Replacements in an antibody Fv modelled against YabP

The target is sporulation protein YabP from Carboxydocella: MESKKTVTGQRLEVLNREEVIITGVEHVDSFDEQVISLKTNLGNLILKGEGLNITQLNMEEGKLVVQGYLYSLTYAETKGGKSKGIFDKLLK

The starting Fv, numbered sequentially along its heavy (H:) and light (L:) chains, is: VH: QVQLQESGPGLVAPSQSLSITCTVSGFSLTKYPINWVRQPPGKGLEWLGMIINEGLANYNSALKSRLSISKDNSKSQVFLKMNSLHTDDTARYYCARAYNGYLDYWGQGTTLTVSS VL: DIVLTQSPASLSASVGETVTITCRASGNIRGLLAWYQQKQGKSPQLLVYSASTLADGVPSRFSGSGSGTQYSLKINSLQPEDFGSYYCQHYWGLPPTFGGGTKLEIK

Folding the sequences together gives this model.
Amino acid sequence: MESKKTVTGQRLEVLNREEVIITGVEHVDSFDEQVISLKTNLGNLILKGEGLNITQLNMEEGKLVVQGYLYSLTYAETKGGKSKGIFDKLLK
Amino acid sequence: QVQLQESGPGLVAPSQSLSITCTVSGFSLTKYPINWVRQPPGKGLEWLGMIINEGLANYNSALKSRLSISKDNSKSQVFLKMNSLHTDDTARYYCARAYNGYLDYWGQGTTLTVSS
Amino acid sequence: DIVLTQSPASLSASVGETVTITCRASGNIRGLLAWYQQKQGKSPQLLVYSASTLADGVPSRFSGSGSGTQYSLKINSLQPEDFGSYYCQHYWGLPPTFGGGTKLEIK
């Protein structure tokens, strides 16, 4: 198949909203059972849910597996500028 | 061969601090979360915390104010530190490797006795 | 935090008997349950993960089952080397808590 030159990419798989498989992960910034914050090759990624746990980790491949019930998965850019109250309400 | 081995001071006076070292071999600390678990004499297992990445940790909430988990990936070592010890902290302390969330390899444990 | 309640706390059985240990979770853990065996004076060892999958090298006389909030470990044809303590642990979220343990004594 095509193995001579590959394009760097990212894959997100969400299985039954109870398992998330992510490639392209560069760093886990924080984690608990409600929020996992990641830096990825395509920007910052925030997972929100309940019962979240990081069950597999391979930083050489940039692969992360999260189990738990997923509420949302959001790419978040945190560049420049300050946020006012109205922006905070929109982001919540 | 996957191995984990804990080493610590054995006997410590109350109010002092604990430092236990987990030395691992046969796998990379950058690929597996490391968990700390303790077991008081004759009692069950208590999860203390886990560490991932370059040093991001999550702790048992009841002990969080006294616990610190850190690691040195280049030395294949994970460290458990606990402040303000008292006799209830007497236990066997284990480090264990997590895979898919469960603990597939355990160290042999090291006993801490807190006594005047 | 999810609380795991194991029962019984202790039991005695003869070689050749079948025993069952239960683990009840205070909330749905989606089958993310492990069982560990701890022989006296030794560290725990993984027996079962994902509720029903045997770890490598574990004899087939061990079996795990359950879903939701109720789980069990069954040991068929009990052998002398099976005595010790057994612990369940969940890994649905954080903290991944342990059950209180079951001490199995062989007569």

All structures and binding effects here are computed predictions, not laboratory observations.

1. Q: What follows from H:p.Pro33Leu/L:p.Leu32Arg/L:p.Tyr91Val? H:Pro33 in CDR-H1 has no lasting contact, L:Leu32 rests against target Gln67, and L:Tyr91 grazes target Asn53 and Gln67. A: This variant is predicted to bind much more tightly and is carried forward. H:Leu33 meets target Ile54 and Gln56, L:Arg32 hydrogen-bonds to Gln67, L:Val91 only brushes it, and H:Thr30 gains hydrogen bonds to Met59 and Glu60. Added nonpolar contact may help, but the replacements cannot be credited separately.

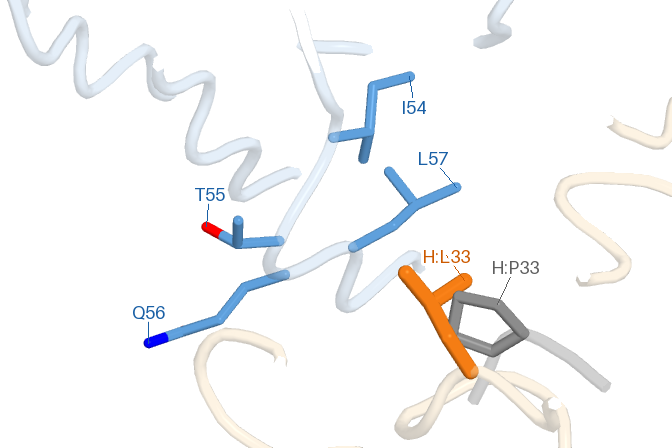
H:p.Pro33Leu, old side chain gray and new orange, with target Ile54 to Leu57 in blue. Each close-up shows one of several predicted models, with close polar atoms joined by dashes; the description keeps to bonds found in a majority of the models.

2. Q: What about H:p.Tyr99Leu/L:p.Arg32Leu? H:Tyr99 in CDR-H3 skims target Gln56, while L:Arg32 hydrogen-bonds to Gln67. A: Predicted binding is about unchanged, so the best design so far stays. H:Leu99 makes no stable contact, and L:Leu32 touches Gln67 without the hydrogen bond, which therefore seems dispensable.

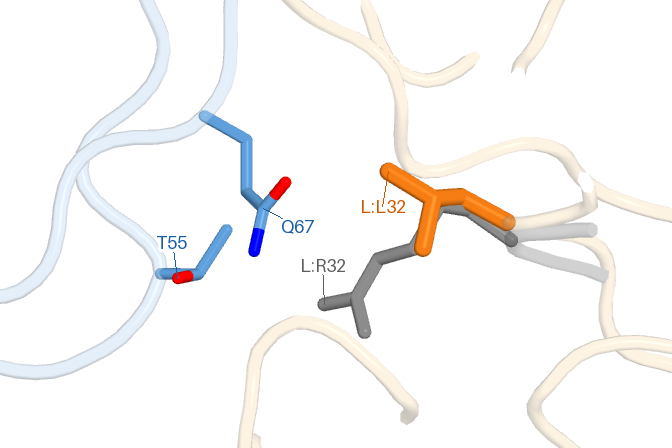
L:p.Arg32Leu with target Thr55 and Gln67.

3. Q: How does H:p.Asn53Ser/L:p.Trp92Gln/L:p.Gly93Asn fare? H:Asn53 in CDR-H2 touches target His27 and hydrogen-bonds to Val28's backbone. In CDR-L3, L:Trp92 covers target Glu18, Gln67 and Gly68, and L:Gly93's backbone bonds to target Asn53. A: It is predicted to bind more weakly and is dropped. H:Ser53 and L:Gln92 make only glancing contact, while L:Asn93 meets target Gly51. Losing the hydrogen bonds, the broad aromatic ring, or both could be responsible.

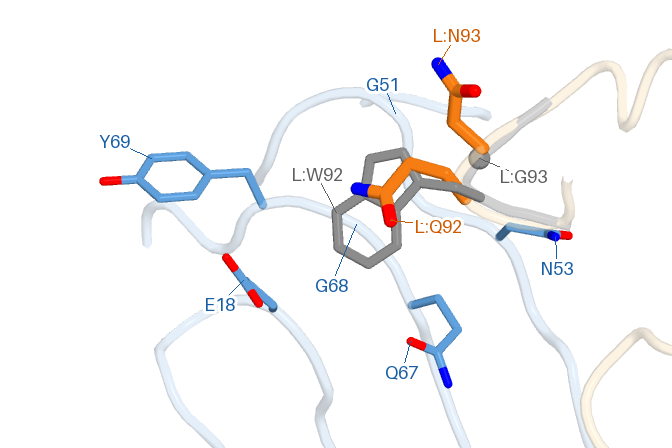
L:p.Trp92Gln/L:p.Gly93Asn with target Glu18, Gly51, Asn53 and Gln67 to Tyr69.

4. Q: What does H:p.Lys31Ile/H:p.Asn100Leu do? H:Lys31 touches target Asn58 and forms a salt bridge with Glu60, and H:Asn100 hydrogen-bonds to Gln56. A: Modelled binding hardly moves, and neither replacement is kept. H:Ile31 still touches Asn58 and Glu60, while H:Leu100 lies against Gln56 and Val65. Nonpolar contact may offset the lost polar bonds.

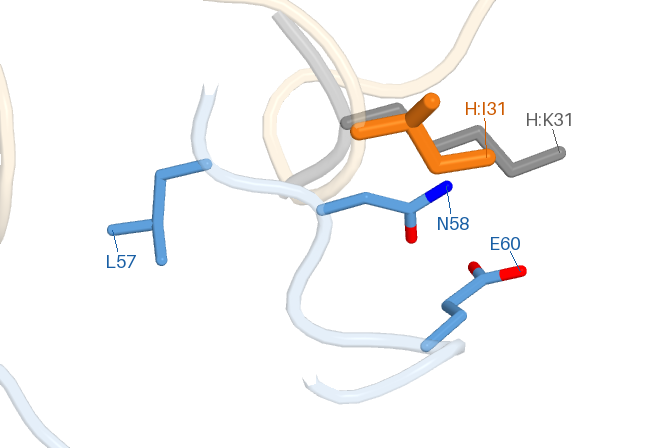
H:p.Lys31Ile with target Leu57, Asn58 and Glu60.

5. Q: And H:p.Gly101Met/L:p.Arg32Ser? H:Gly101 in CDR-H3 forms a backbone hydrogen bond with target Thr55, and L:Arg32 engages Gln67. A: The variant is predicted to bind far more weakly and is discarded. H:Met101 merely brushes target Thr55 to Leu57, L:Ser32 loses contact, and H:Lys31's salt bridge disappears. A side chain may obstruct glycine's close approach to the strand, though the serine could also contribute.

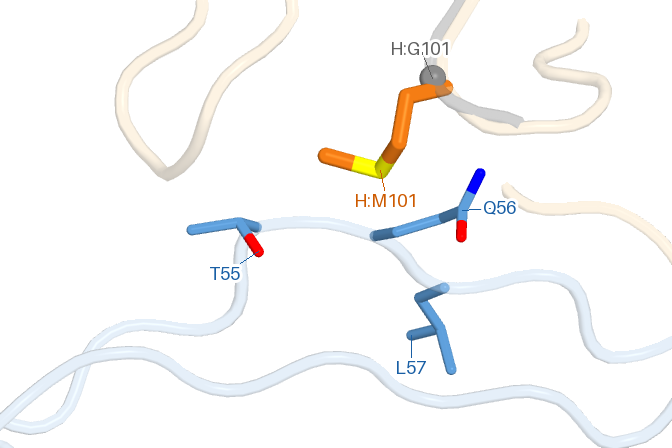
H:p.Gly101Met with target Thr55 to Leu57, the old binder overlaid on the new pose.

6. Q: Where does H:p.Asn53Arg/H:p.Tyr99Pro/L:p.Gly93Ser lead? H:Asn53 bonds to target Val28's backbone, H:Tyr99 grazes Gln56, and L:Gly93 bonds to target Asn53. A: Predicted binding is much weaker, and the variant is set aside. The model cannot place this antibody reliably, so contacts offer no explanation. Arginine's bulk or proline's constraint on CDR-H3 are only possibilities.

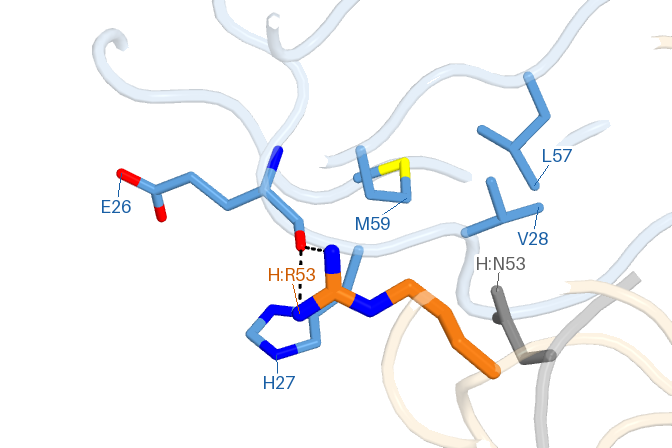
H:p.Asn53Arg with target Glu26 to Val28, Leu57 and Met59.

7. Q: What happens with L:p.Val91Arg alone? L:Val91 in CDR-L3 scarcely reaches target Gln67. A: The prediction is essentially level, and valine stays. L:Arg91 skims target Asn53, Ile54 and Gln67, while H:Asn100 loses its hydrogen bond to Gln56. Tyrosine, valine and arginine all make only marginal contact here, suggesting a tolerant position.

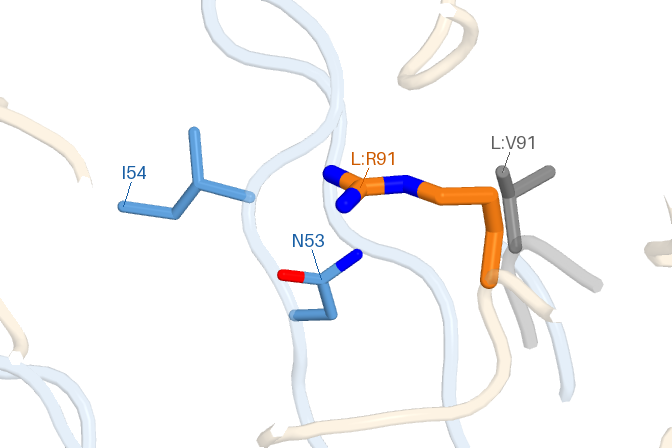
L:p.Val91Arg with target Asn53 and Ile54.

8. Q: What comes of L:p.Leu94Ser? L:Leu94 in CDR-L3 lies against target Phe31, Glu33 and Asn53. A: The variant is predicted to bind more tightly and becomes the best design so far. L:Ser94 hydrogen-bonds to Glu33, and H:Asn58 gains a hydrogen bond to target Asn53. A small hydroxyl side chain probably suits this acidic loop better than leucine does.

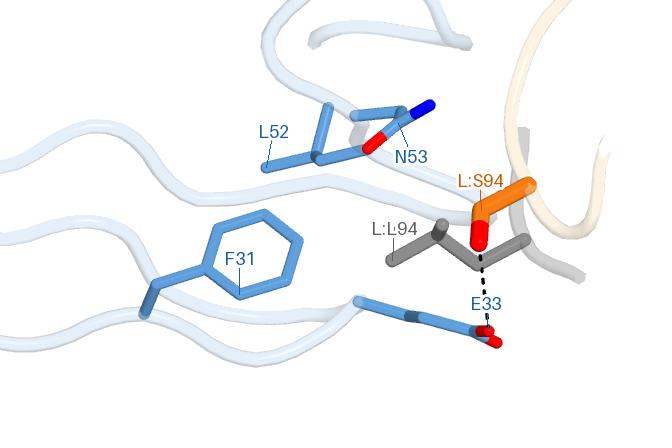
L:p.Leu94Ser with target Phe31, Glu33, Leu52 and Asn53.

9. Q: How does CDR-H3 take H:p.Ala98Val/H:p.Asn100Lys? H:Ala98 has no persistent contact, and H:Asn100 hydrogen-bonds to target Gln56. A: Tighter binding is predicted, and both replacements are kept. The new side chains only graze target Thr55, lysine also brushing Gln67, and H:Gly101 loses its backbone bond. Meanwhile L:Arg30 gains a salt bridge with target Glu50, which L:Trp92 now touches too. The benefit may thus be indirect.

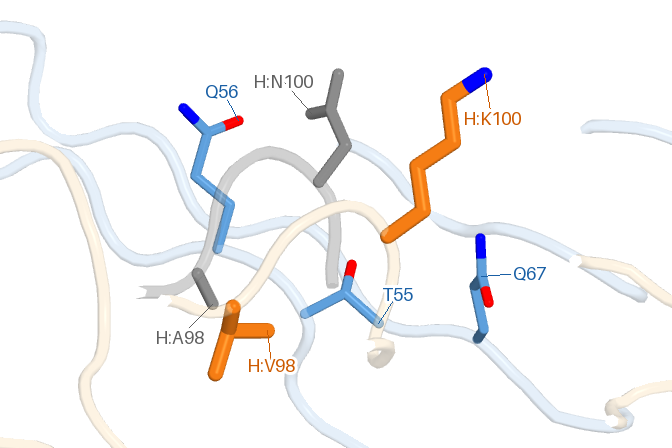
H:p.Ala98Val/H:p.Asn100Lys with target Thr55, Gln56 and Gln67.

10. Q: What is the effect of H:p.Leu33Val/H:p.Leu56Val? H:Leu33 contacts target Ile54 and Gln56, while H:Leu56 in CDR-H2 contacts Val28 and Ser30. A: This pair is predicted to bind much more weakly, so both leucines remain. H:Val33 just brushes target Leu57, and H:Val56 skims His27 to Asp29. Valine is probably too short at one or both sites.

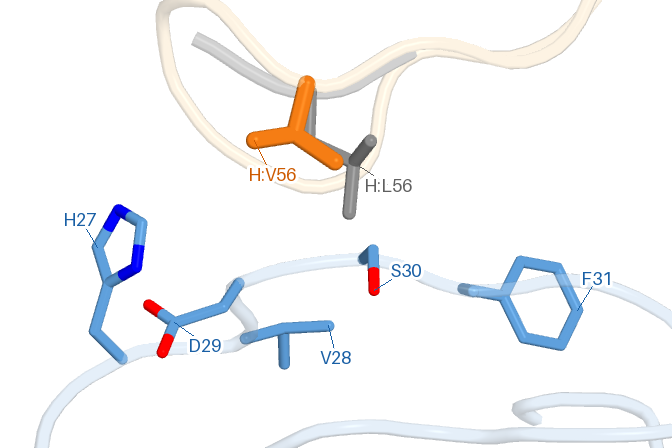
H:p.Leu56Val with target His27 to Phe31.

11. Q: What about H:p.Leu33Met by itself, again changing the residue against target Ile54 and Gln56? A: Predicted binding weakens sharply, and leucine is retained. H:Met33 touches target Ile54 through Leu57, but the antibody shifts, and H:Thr30 loses its hydrogen bonds to Met59 and Glu60. Leucine's branched shape seems to matter beyond hydrophobicity alone.

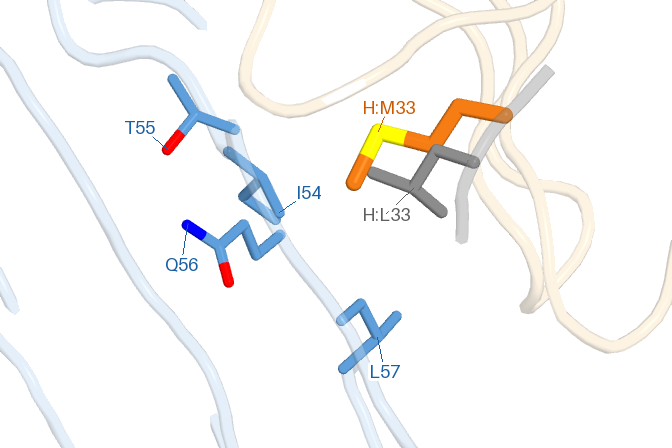
H:p.Leu33Met with target Ile54 to Leu57.

12. Q: How does H:p.Gly101Ile fare, with H:Gly101 now only grazing target Asn53 and Thr55? A: It is predicted to bind far more weakly and is not adopted. H:Ile101 presses against Thr55, but L:Arg30 trades its salt bridge with Glu50 for one with Glu18, and L:Trp92 leaves Glu50. Glycine's small size or flexibility probably matters even without its backbone bond.

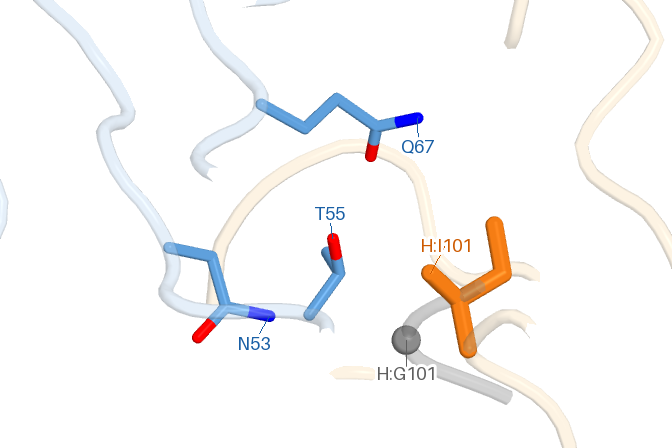
H:p.Gly101Ile with target Asn53, Thr55 and Gln67.

13. Q: What does H:p.Tyr99Phe/L:p.Pro95Ser do, when neither old residue, in CDR-H3 and CDR-L3 respectively, keeps contact with the target? A: The variant is predicted to bind more tightly and is carried forward. Neither new residue makes lasting contact either, though L:Ser94 now reaches target Asp32. The contacts leave the gain largely unexplained; the loops may settle differently.

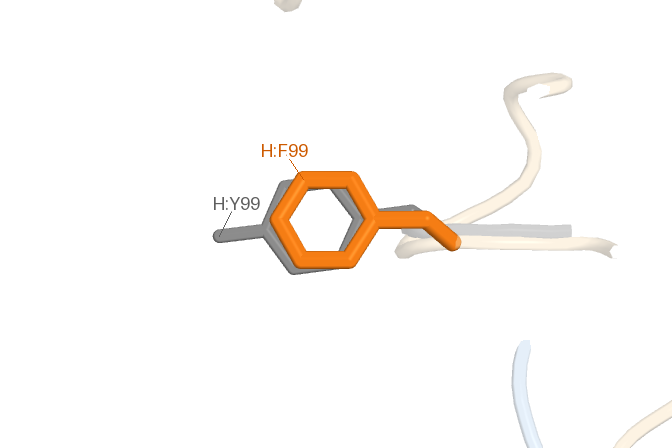
H:p.Tyr99Phe, with no target residue near enough to draw.

14. Q: What follows from H:p.Leu33Asn/H:p.Asn53Phe/H:p.Gly101Asn? H:Leu33 touches target Ile54, Gln56 and Leu57, H:Asn53 bonds to Val28's backbone, and H:Gly101 skims target Asn53 and Thr55. A: Much weaker binding is predicted, and none is kept. H:Asn33 bonds to Thr55's backbone, H:Phe53 meets Leu57 and Met59, and H:Asn101 bonds to Gln67, but H:Thr30 and H:Lys31 lose contacts with Glu60. The new bonds apparently cannot make up for the disturbed fit.

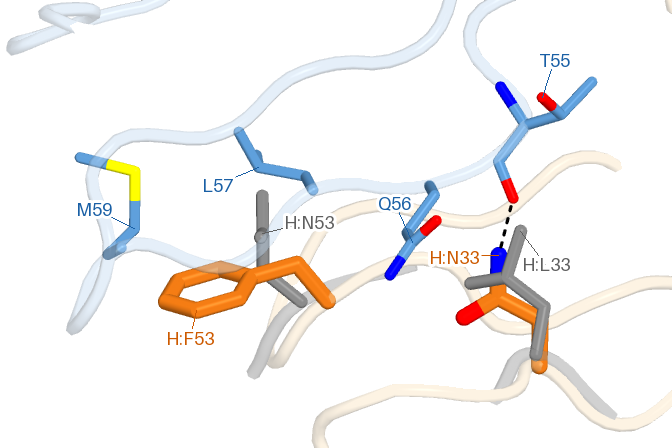
H:p.Leu33Asn/H:p.Asn53Phe with target Thr55 to Leu57 and Met59, the old binder overlaid on the new pose.

15. Q: And H:p.Leu56Gly, where H:Leu56 rests against target Val28 and Ser30? A: This variant is predicted to bind more weakly, so leucine stays. H:Gly56 has no stable contact, and H:Leu33 loses touch with Leu57. This strand seems to need a side chain with leucine's reach.

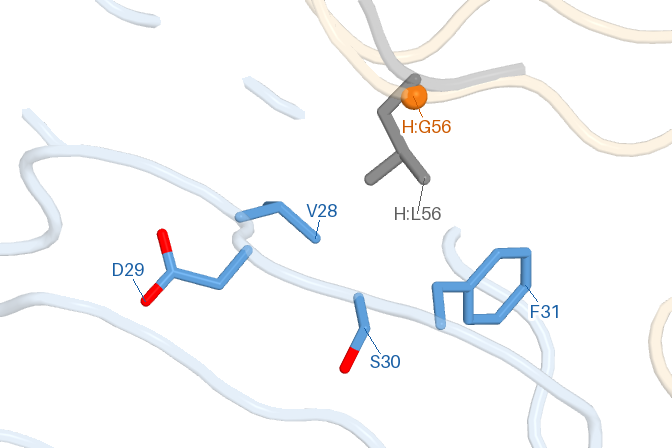
H:p.Leu56Gly with target Val28 to Phe31.

Variant 13 is the best overall, predicted to bind much more tightly than the start, with a confidently modelled interface. It carries H:p.Pro33Leu/H:p.Ala98Val/H:p.Tyr99Phe/H:p.Asn100Lys and L:p.Leu32Arg/L:p.Tyr91Val/L:p.Leu94Ser/L:p.Pro95Ser.

Its sequence is: VH: QVQLQESGPGLVAPSQSLSITCTVSGFSLTKYLINWVRQPPGKGLEWLGMIINEGLANYNSALKSRLSISKDNSKSQVFLKMNSLHTDDTARYYCARVFKGYLDYWGQGTTLTVSS VL: DIVLTQSPASLSASVGETVTITCRASGNIRGRLAWYQQKQGKSPQLLVYSASTLADGVPSRFSGSGSGTQYSLKINSLQPEDFGSYYCQHVWGSSPTFGGGTKLEIK

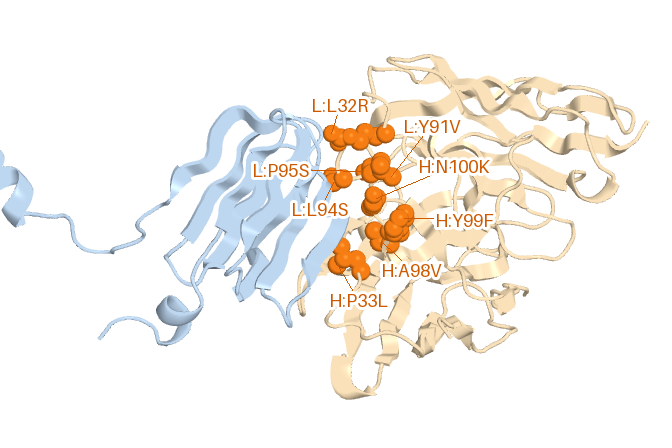
The final complex, target pale blue and binder pale orange, with changed side chains as orange spheres.

The predictions favor H:Leu33 against the target's Ile54 to Leu57 strand, H:Leu56 over Val28 and Ser30, a glycine at H:101 beside Thr55, and a small polar L:Ser94 near Glu33. The favored design also keeps H:Ile52 and H:Asn58 against target Phe31, H:Thr30 and H:Lys31 at Glu60, and the positive L:Arg30 at Glu18 and Glu50. H:Asn53's hydrogen bond to Val28, L:Trp92's broad ring and L:Gly93's backbone bond to Gly51 look worth preserving, although these residues were only replaced in combinations. The predictions argue against shortening either leucine, putting methionine at H:33, or adding bulk at H:101, even where that creates new contacts.